# A minibinder against a PadR family transcriptional regulator

The starting design is a 75-residue helical minibinder set against a PadR family transcriptional regulator. All structures and binding effects here are inferred by computation, not measured.

Target sequence: MSSESWPTEWLKGILPLCVLSIVVEGETHGYAIAQALEKYGIPNVKGGTLYPLLNRLEQEGLVETRWAKGPSGPGRKLYMPTKRGRAWFEENTSRWREFAFTTNALLRRNTKGNNK

Starting binder: DPLQEEFFLAEKAADFLKKFGGDMSPREVVRAIIEYYFPGKSPATKAKIEKILMEVMDDPDFREFYEELKRRRRQ

Folding the sequences together gives this model.
């Protein structure tokens, strides 16, 4: 709901998982990934940030790429998940849910002290 | 659309550096990208592209990417 960006330190830790969640839905390209991130409340991710991240995912074998050729211009790079990338996404999404539950429980202890 | 233009140019810069990266300054890289991908563009268009590419090269994440590529080529 908020259009304000999240702390950079939080985003740097989770952005690879967020980007991969978009890529596993189907073949896509960099600008479309950024639009999806903004739609889900992670705005202002620029190409200078995104393409190094995508390169790292490719280097780690989590995504693969191909060039889509245009009839009269330079192509654009399309990203699609590998089998390893799908497995990594499933595992790390599960682990993130557990991490979020654990940290929220800890943070609630401090607010419960005020309510009781 | 300025954001879509930045994504297009950032993609070209990343691909160029993977193919041809070396011991070049950011300014030298930007000029090489323009000559490689956009040699027929007007001076005004090239100046616009140069500004956007310099901003891409100044992105801390893009700088780390470039520095990492330079390290890997020496191994």
């Amino acid at each position: 709901m908020s259009s304000e960006s999240w702390p950079t330190e939080w985003l740097k830790g989770i952005l690879p998982l967020c980007v991969l969640s978009i890529v596993v839905e189907g073949e896509t390209h960099g600008y479309a990934i950024a639009q999806a991130l903004e739609k889900y409340g992670i705005p202002n991710v620029k190409g200078g940030t995104l393409y190094p991240l995508l390169n790292r995912l490719e280097q780690e074998g989590l995504v693969e790429t191909r060039w889509a050729k245009g009839p009269s211009g330079p192509g654009r790079k399309l990203y699609m998940p590998t089998k390893r990338g799908r497995a990594w996404f499933e595992e790390n999404t599960s682990r993130w849910r557990e991490f979020a539950f654990t940290t929220n429980a800890l943070l609630r202890r401090n607010t419960k002290g005020n309510n009781k | 659309d300025p954001l879509q233009e930045e994504f297009f140019l950032a993609e070209k810069a990343a691909d160029f550096l993977k193919k041809f990266g070396g011991d070049m300054s950011p300014r030298e890289v930007v000029r090489a990208i323009i000559e490689y991908y956009f040699p027929g563009k007007s001076p005004a268009t090239k100046a616009k592209i140069e500004k956007i590419l310099m901003e891409v090269m100044d992105d801390p994440d893009f700088r780390e990417f470039y520095e990492e590529l330079k390290r890997r080529r020496r191994q």

The binder's first helix runs across target Y31, G47 and Y51 toward W67 and the P74 loop. Its fourth helix and the preceding loop cover target G48, T49 and P52. All mutations are in the binder.

## The first helix, along target Y51 and Y31

Design 1 is K12→L/A14→V, both in the first helix. Binder K12 rests on target P74 and hydrogen-bonds to the G75 backbone, while A14 grazes target Y51. After these mutations, the binder is predicted to gain affinity over the start. L12 keeps only the P74 contact, and V14 reaches target Y51, P52 and N55. Valine may fill space that alanine leaves empty, though neither mutation is tested alone. Both carry forward.

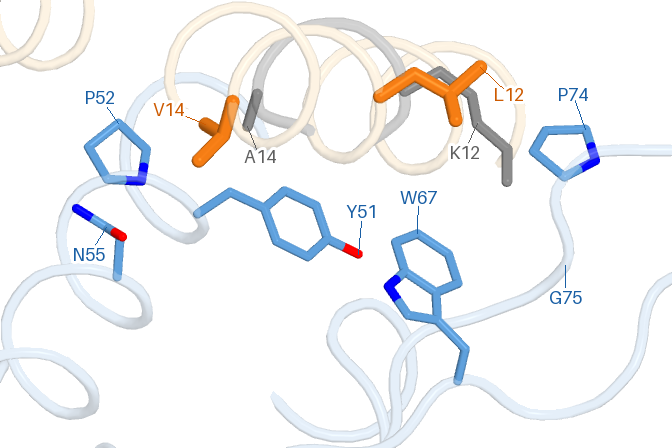
K12→L/A14→V near target Y51, P52, N55 and P74, with old side chains gray, new ones orange and target residues blue. Each close-up shows one of several predicted models, with close polar atoms joined by dashes; the text follows the consensus of the predictions, so the two can differ.

Design 2 is A10→V/Y37→F. A10 sits against target G47 and Y51, and Y37, in the second helix, touches target P74. A quick pass suggests a large loss in predicted binding. Both replacements keep those partners, but binder E6 loses its contacts with target K46 and G47. Possibly the branched valine crowds this close approach.

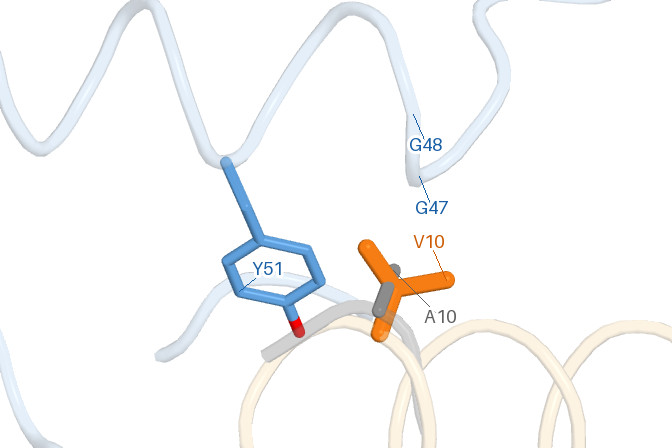
A10→V beside target G47, G48 and Y51.

Design 3 is Q4→E, where the glutamine lies against target Y31. The thing to know is that it leaves the modelled interaction about as strong as in the best design so far. The similarly shaped glutamate keeps the Y31 contact, and its charge brings no evident benefit. It is not kept.

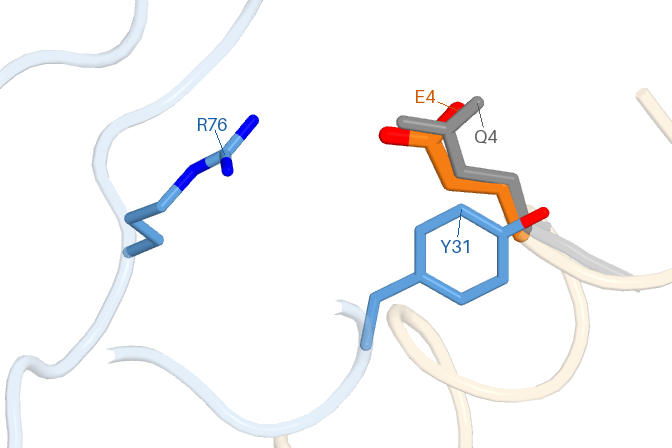
Q4→E with target Y31 and R76.

Design 4 is L3→E/Q4→E/R72→D. L3 and Q4 touch target Y31, and R72, in the fourth helix, hydrogen-bonds to target Q59. If we introduce all three, the prediction is tighter binding. E3 only brushes Y31, E4 adds a salt bridge to target R76, and D72 has no stable partner. Extra negative charge may suit the target's basic residues, but Q4→E alone was neutral, so the gain seems to need at least one of the others. All three carry forward.

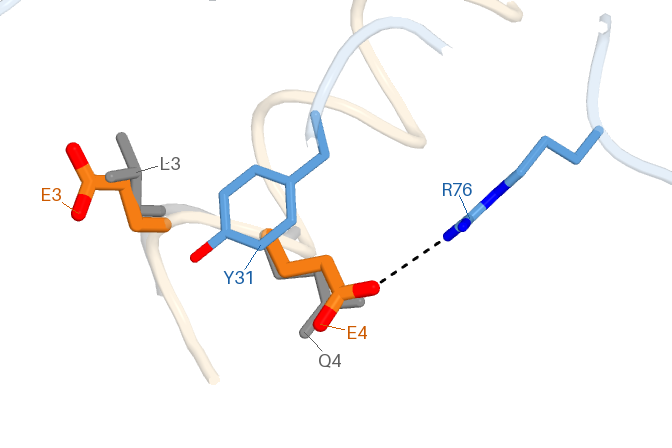
Q4→E and L3→E with target Y31 and R76.

Design 5 is F7→M/D59→K. F7 nestles among target Y31, A34, K46, G47, L50 and Y51, while loop residue D59 touches target G48 and hydrogen-bonds to T49. Given these changes, the variant is expected to bind less well than the best design so far. M7 occupies much the same site, and K59 loses the hydrogen bond. A flexible chain may fit between the tyrosines less well than a ring.

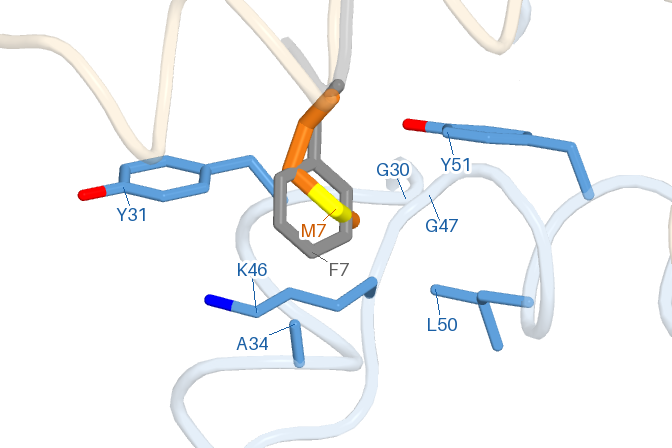
F7→M among target Y31, A34, G47, L50 and Y51.

Design 6 is E3→F/E11→V. E3 skims target Y31, and E11 lies against target Y51 and K77 while hydrogen-bonding to Y79. With this pair, predicted affinity falls steeply. The binder cannot be placed reliably, so there are no new contacts to read. Valine cannot reproduce the bond to Y79, which may contribute.

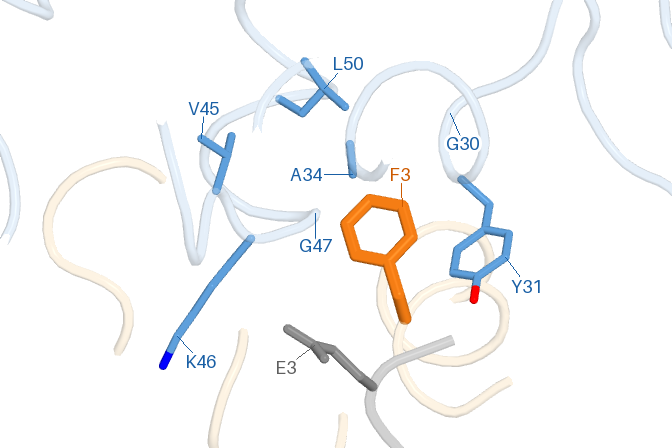
E3→F with target Y31, A34, K46 and G47.

Design 7 is E3→Q/F7→Q/E11→D, changing the light touch on target Y31, the ring between Y31 and Y51, and the partner of Y79. At a glance, this seems to hurt modelled binding badly. Q3 touches Y31, and Q7 hydrogen-bonds to target Y51 and the V45 backbone. However, D11 loses Y79 and K77, and binder E6 loses its bond to target G48. Aspartate may be too short, though its effect is not isolated.

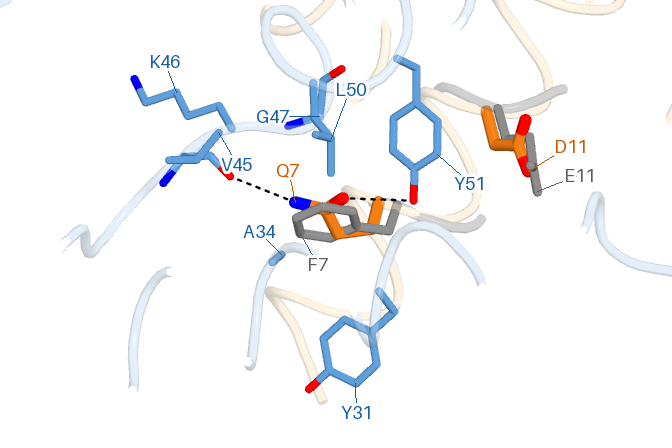
F7→Q and E11→D with target Y31, V45, G47 and Y51.

## The fourth helix and target P52

Design 8 is L12→G/F65→W. L12 leans on target P74, and F65, in the fourth helix, on target P52. The pair leaves predicted binding essentially unchanged and is not kept. G12 nearly loses P74, while W65 spreads over target P52, N55 and R56. W65 also hydrogen-bonds to N55, but binder K18 stops doing so. Gains and losses may cancel.

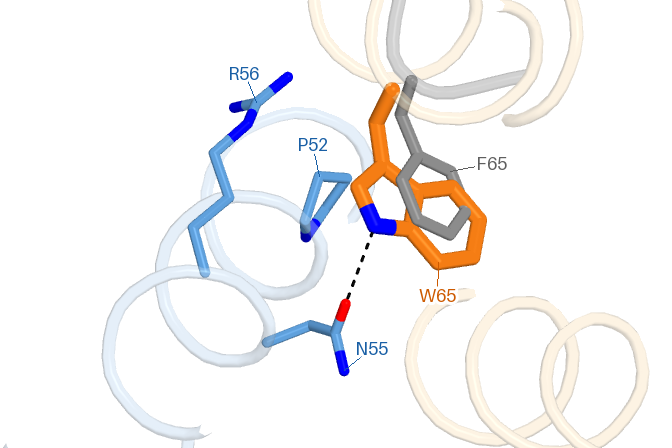
F65→W against target P52, N55 and R56.

Design 9 is F62→Q. F62 covers target G48 and P52, with a backbone-to-backbone hydrogen bond to G48. If we introduce glutamine, we expect looser binding. Q62 hardly reaches either residue, and both F62's bond and binder E6's bond to G48 disappear. This glycine and proline surface seems to prefer a flat, nonpolar cover.

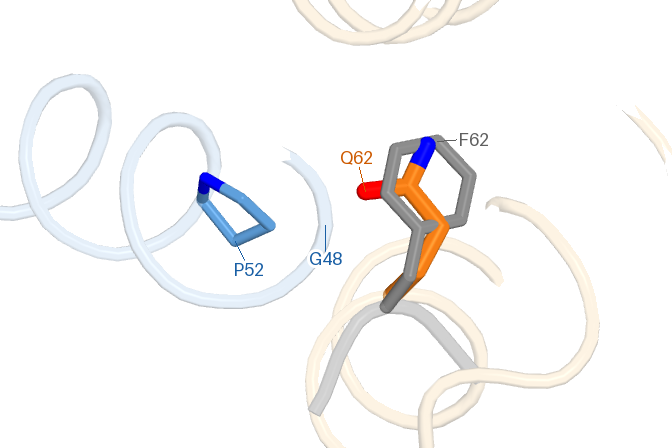
F62→Q over target G48 and P52.

## Around target G47, G48 and Y51

Design 10 is E3→V/E6→H. E3 is at the edge of target Y31, and E6, also in the first helix, hydrogen-bonds to the target backbone at G47 and G48. The variant is expected to fall short of the best design so far. V3 makes fuller contact with Y31, but H6 merely brushes G47. A carboxylate suits exposed backbone NH groups, so losing it is a plausible cause.

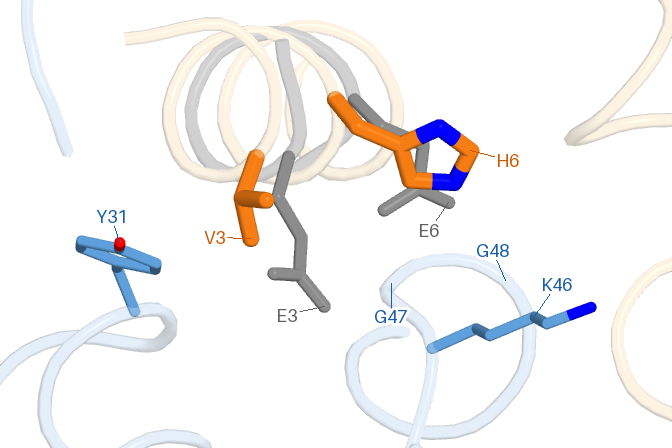
E6→H and E3→V near target Y31, G47 and G48.

Design 11 is E4→Y/E6→L/E11→W. These glutamates provide, respectively, the salt bridge to target R76, the bonds to G47 and G48, and the bond to Y79. After the swap, predicted affinity drops sharply. Y4 touches target Y31 and R76 and bonds to the G75 backbone, W11 meets target Y51, W67 and K77, and L6 has no lasting contact. Aromatic bulk apparently cannot replace the lost polar interactions.

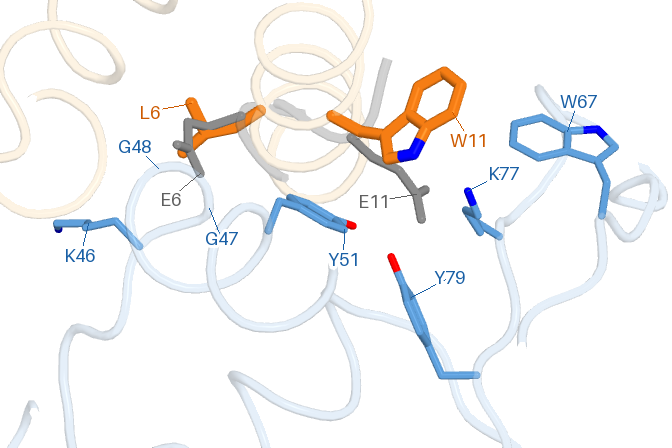
E11→W and E6→L with target G47, G48, Y51, W67 and Y79.

Design 12 is A10→E/D15→Y, both in the first helix. A10 fits against target G47 and Y51, and D15 against target W67. The quick read is far weaker predicted binding. No dependable bound arrangement emerges, so contacts cannot explain it. Together with design 2, it hints that position 10 has little room.

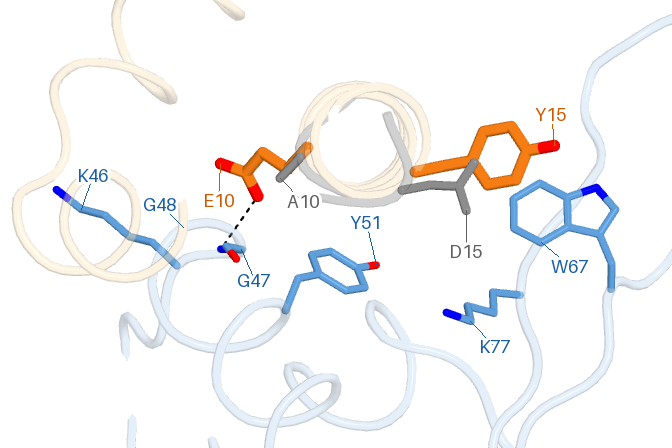
A10→E and D15→Y with target G47, Y51, W67 and K77.

Design 13 is E3→D/E6→K/F62→Y. E3 borders target Y31, E6 holds the G47 and G48 backbone, and F62 covers G48 and P52. The combination greatly weakens the modelled interaction. D3 touches Y31, K6 finds no steady partner, and Y62 retains only faint contact with G48. Lysine cannot accept hydrogen bonds from the backbone, and the added hydroxyl may displace the ring at 62.

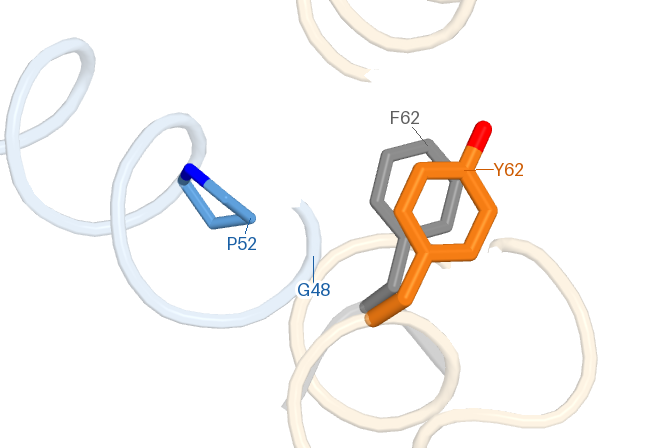
F62→Y beside target G48 and P52.

## The target's P74 loop and the rim

Design 14 is E6→A/F8→Y/L12→A. E6 bonds to the target's glycine pair, while F8 and L12 rest on target P74. With all three, the model gives looser binding. Y8 adds a hydrogen bond to the P74 backbone, A12 scarcely reaches P74, and A6 loses steady contact. Since design 8 tolerated glycine at 12, removing E6 is the likelier cause.

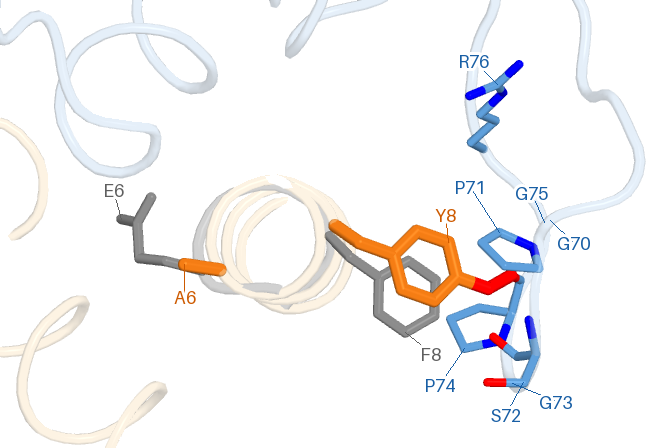
F8→Y and E6→A, with the target loop from G70 to R76.

Design 15 is D1→S/D59→K. The N-terminal D1 hydrogen-bonds to target Y31, and D59 to target T49. This variant is expected to roughly equal the best design so far, and is not kept. Both bonds vanish, with S1 grazing Y31 and K59 touching target K46 and G48. Neither bond looks essential, which points toward F7→M as the cost in design 5.

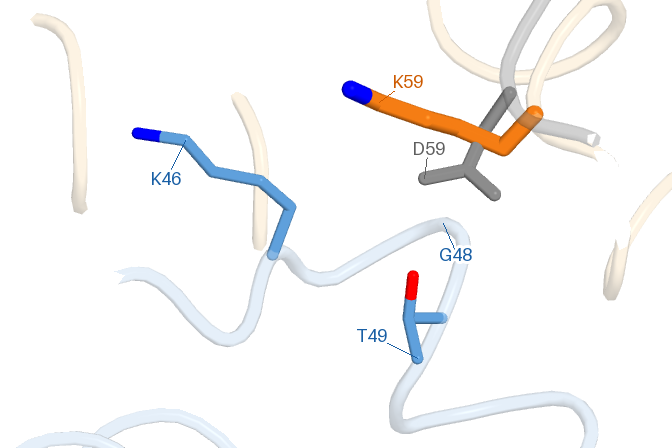
D59→K near target K46, G48 and T49.

Design 16 is L12→I/K51→A. L12 touches target P74, while binder K51, in the third helix, has no consistent target contact. Predicted affinity stays about level, and neither mutation is kept. I12 still meets P74 and A51 still has no partner, as might be expected of a conservative swap and a change outside the interface.

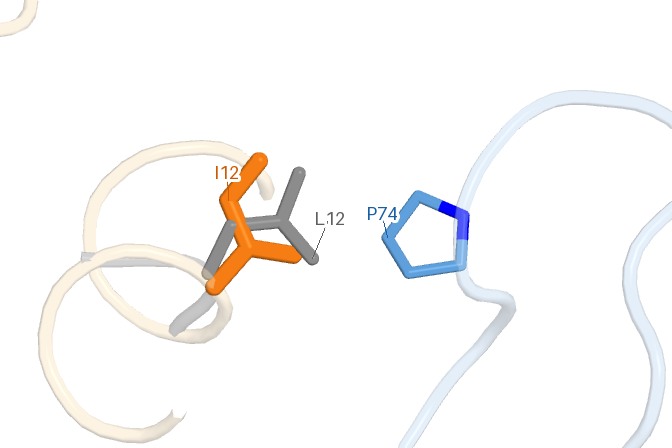
L12→I against target P74.

## From target Y31 to G47

Design 17 is E4→Q/E6→D. E4 touches target Y31 and pairs with R76, and E6 bonds to G47 and G48. A first look shows a heavy loss in predicted binding. Q4 gives up the salt bridge, D6 bonds only to G47, and binder L12 and Y37 slip off target P74. Glutamine and glutamate were interchangeable at 4 in design 3, so the shorter reach at 6 is the stronger suspect.

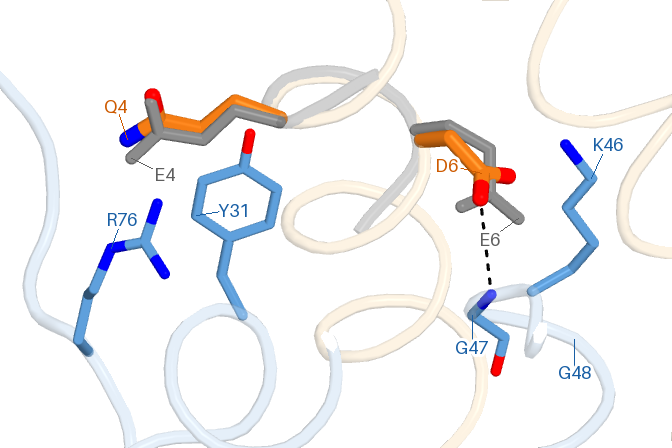
E6→D and E4→Q with target Y31, G47, G48 and R76.

Design 18 is F7→H, replacing the ring surrounded by target Y31, A34, K46, G47, L50 and Y51. The thing to know is that it strengthens the predicted interaction. H7 gives up A34, K46 and L50 but stays against Y31, G47 and Y51, and it hydrogen-bonds to Y51 and the V45 backbone. Binder D15 also regains a salt bridge with target K77. Histidine probably succeeds by combining a flat ring with polar atoms. Q7 made the same bonds in design 7, but lacked a ring and came with other mutations. H7 is kept.

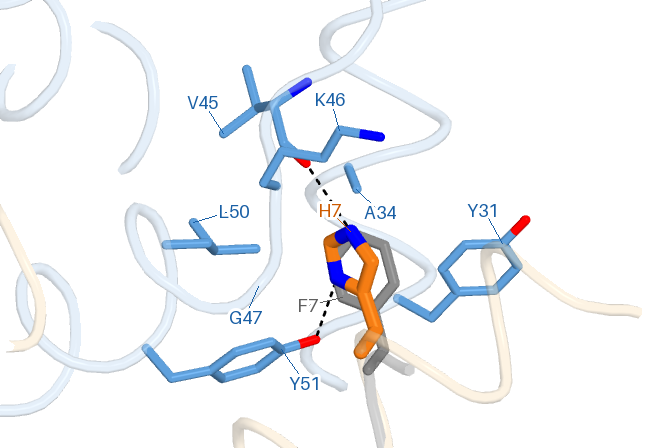
F7→H among target Y31, V45, G47 and Y51.

## The assembled interface

Design 18 is the best overall, with a confidently modelled interface and far stronger predicted binding than the start. It carries L3→E/Q4→E/F7→H/K12→L/A14→V/R72→D.

Final binder: DPEEEEHFLAELAVDFLKKFGGDMSPREVVRAIIEYYFPGKSPATKAKIEKILMEVMDDPDFREFYEELKRDRRQ

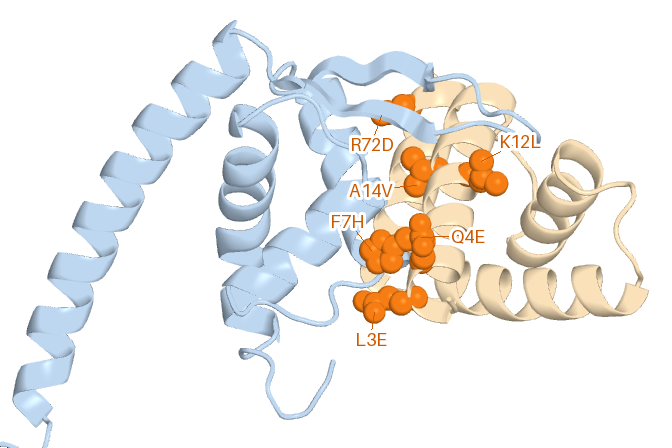
The final complex, with the target pale blue, the binder pale orange and side chains that differ from the start shown as orange spheres.

## What this target wants

The predictions favor a first helix fitted closely to target Y31, G47 and Y51. It wants histidine at binder position 7 for packing and hydrogen bonding, a small alanine at 10, and probably valine at 14 to reach target P52 and N55. Glutamate is favored at 6 for the target backbone around G47, and at 11 for target Y79. In the fourth helix, phenylalanine at 62 suits target G48 and P52.

Positions 1, 12, 59 and 65 appear more forgiving. The acidic set at 3, 4 and 72 is favored as a group, although E3 ends up near the like-charged target E38.

The predictions argue against enlarging position 10, making 62 more polar, and shortening or replacing the glutamates at 6 and 11. Apart from F62→Q, that evidence comes from combined mutations, so it is a recurring pattern and not proof for each residue.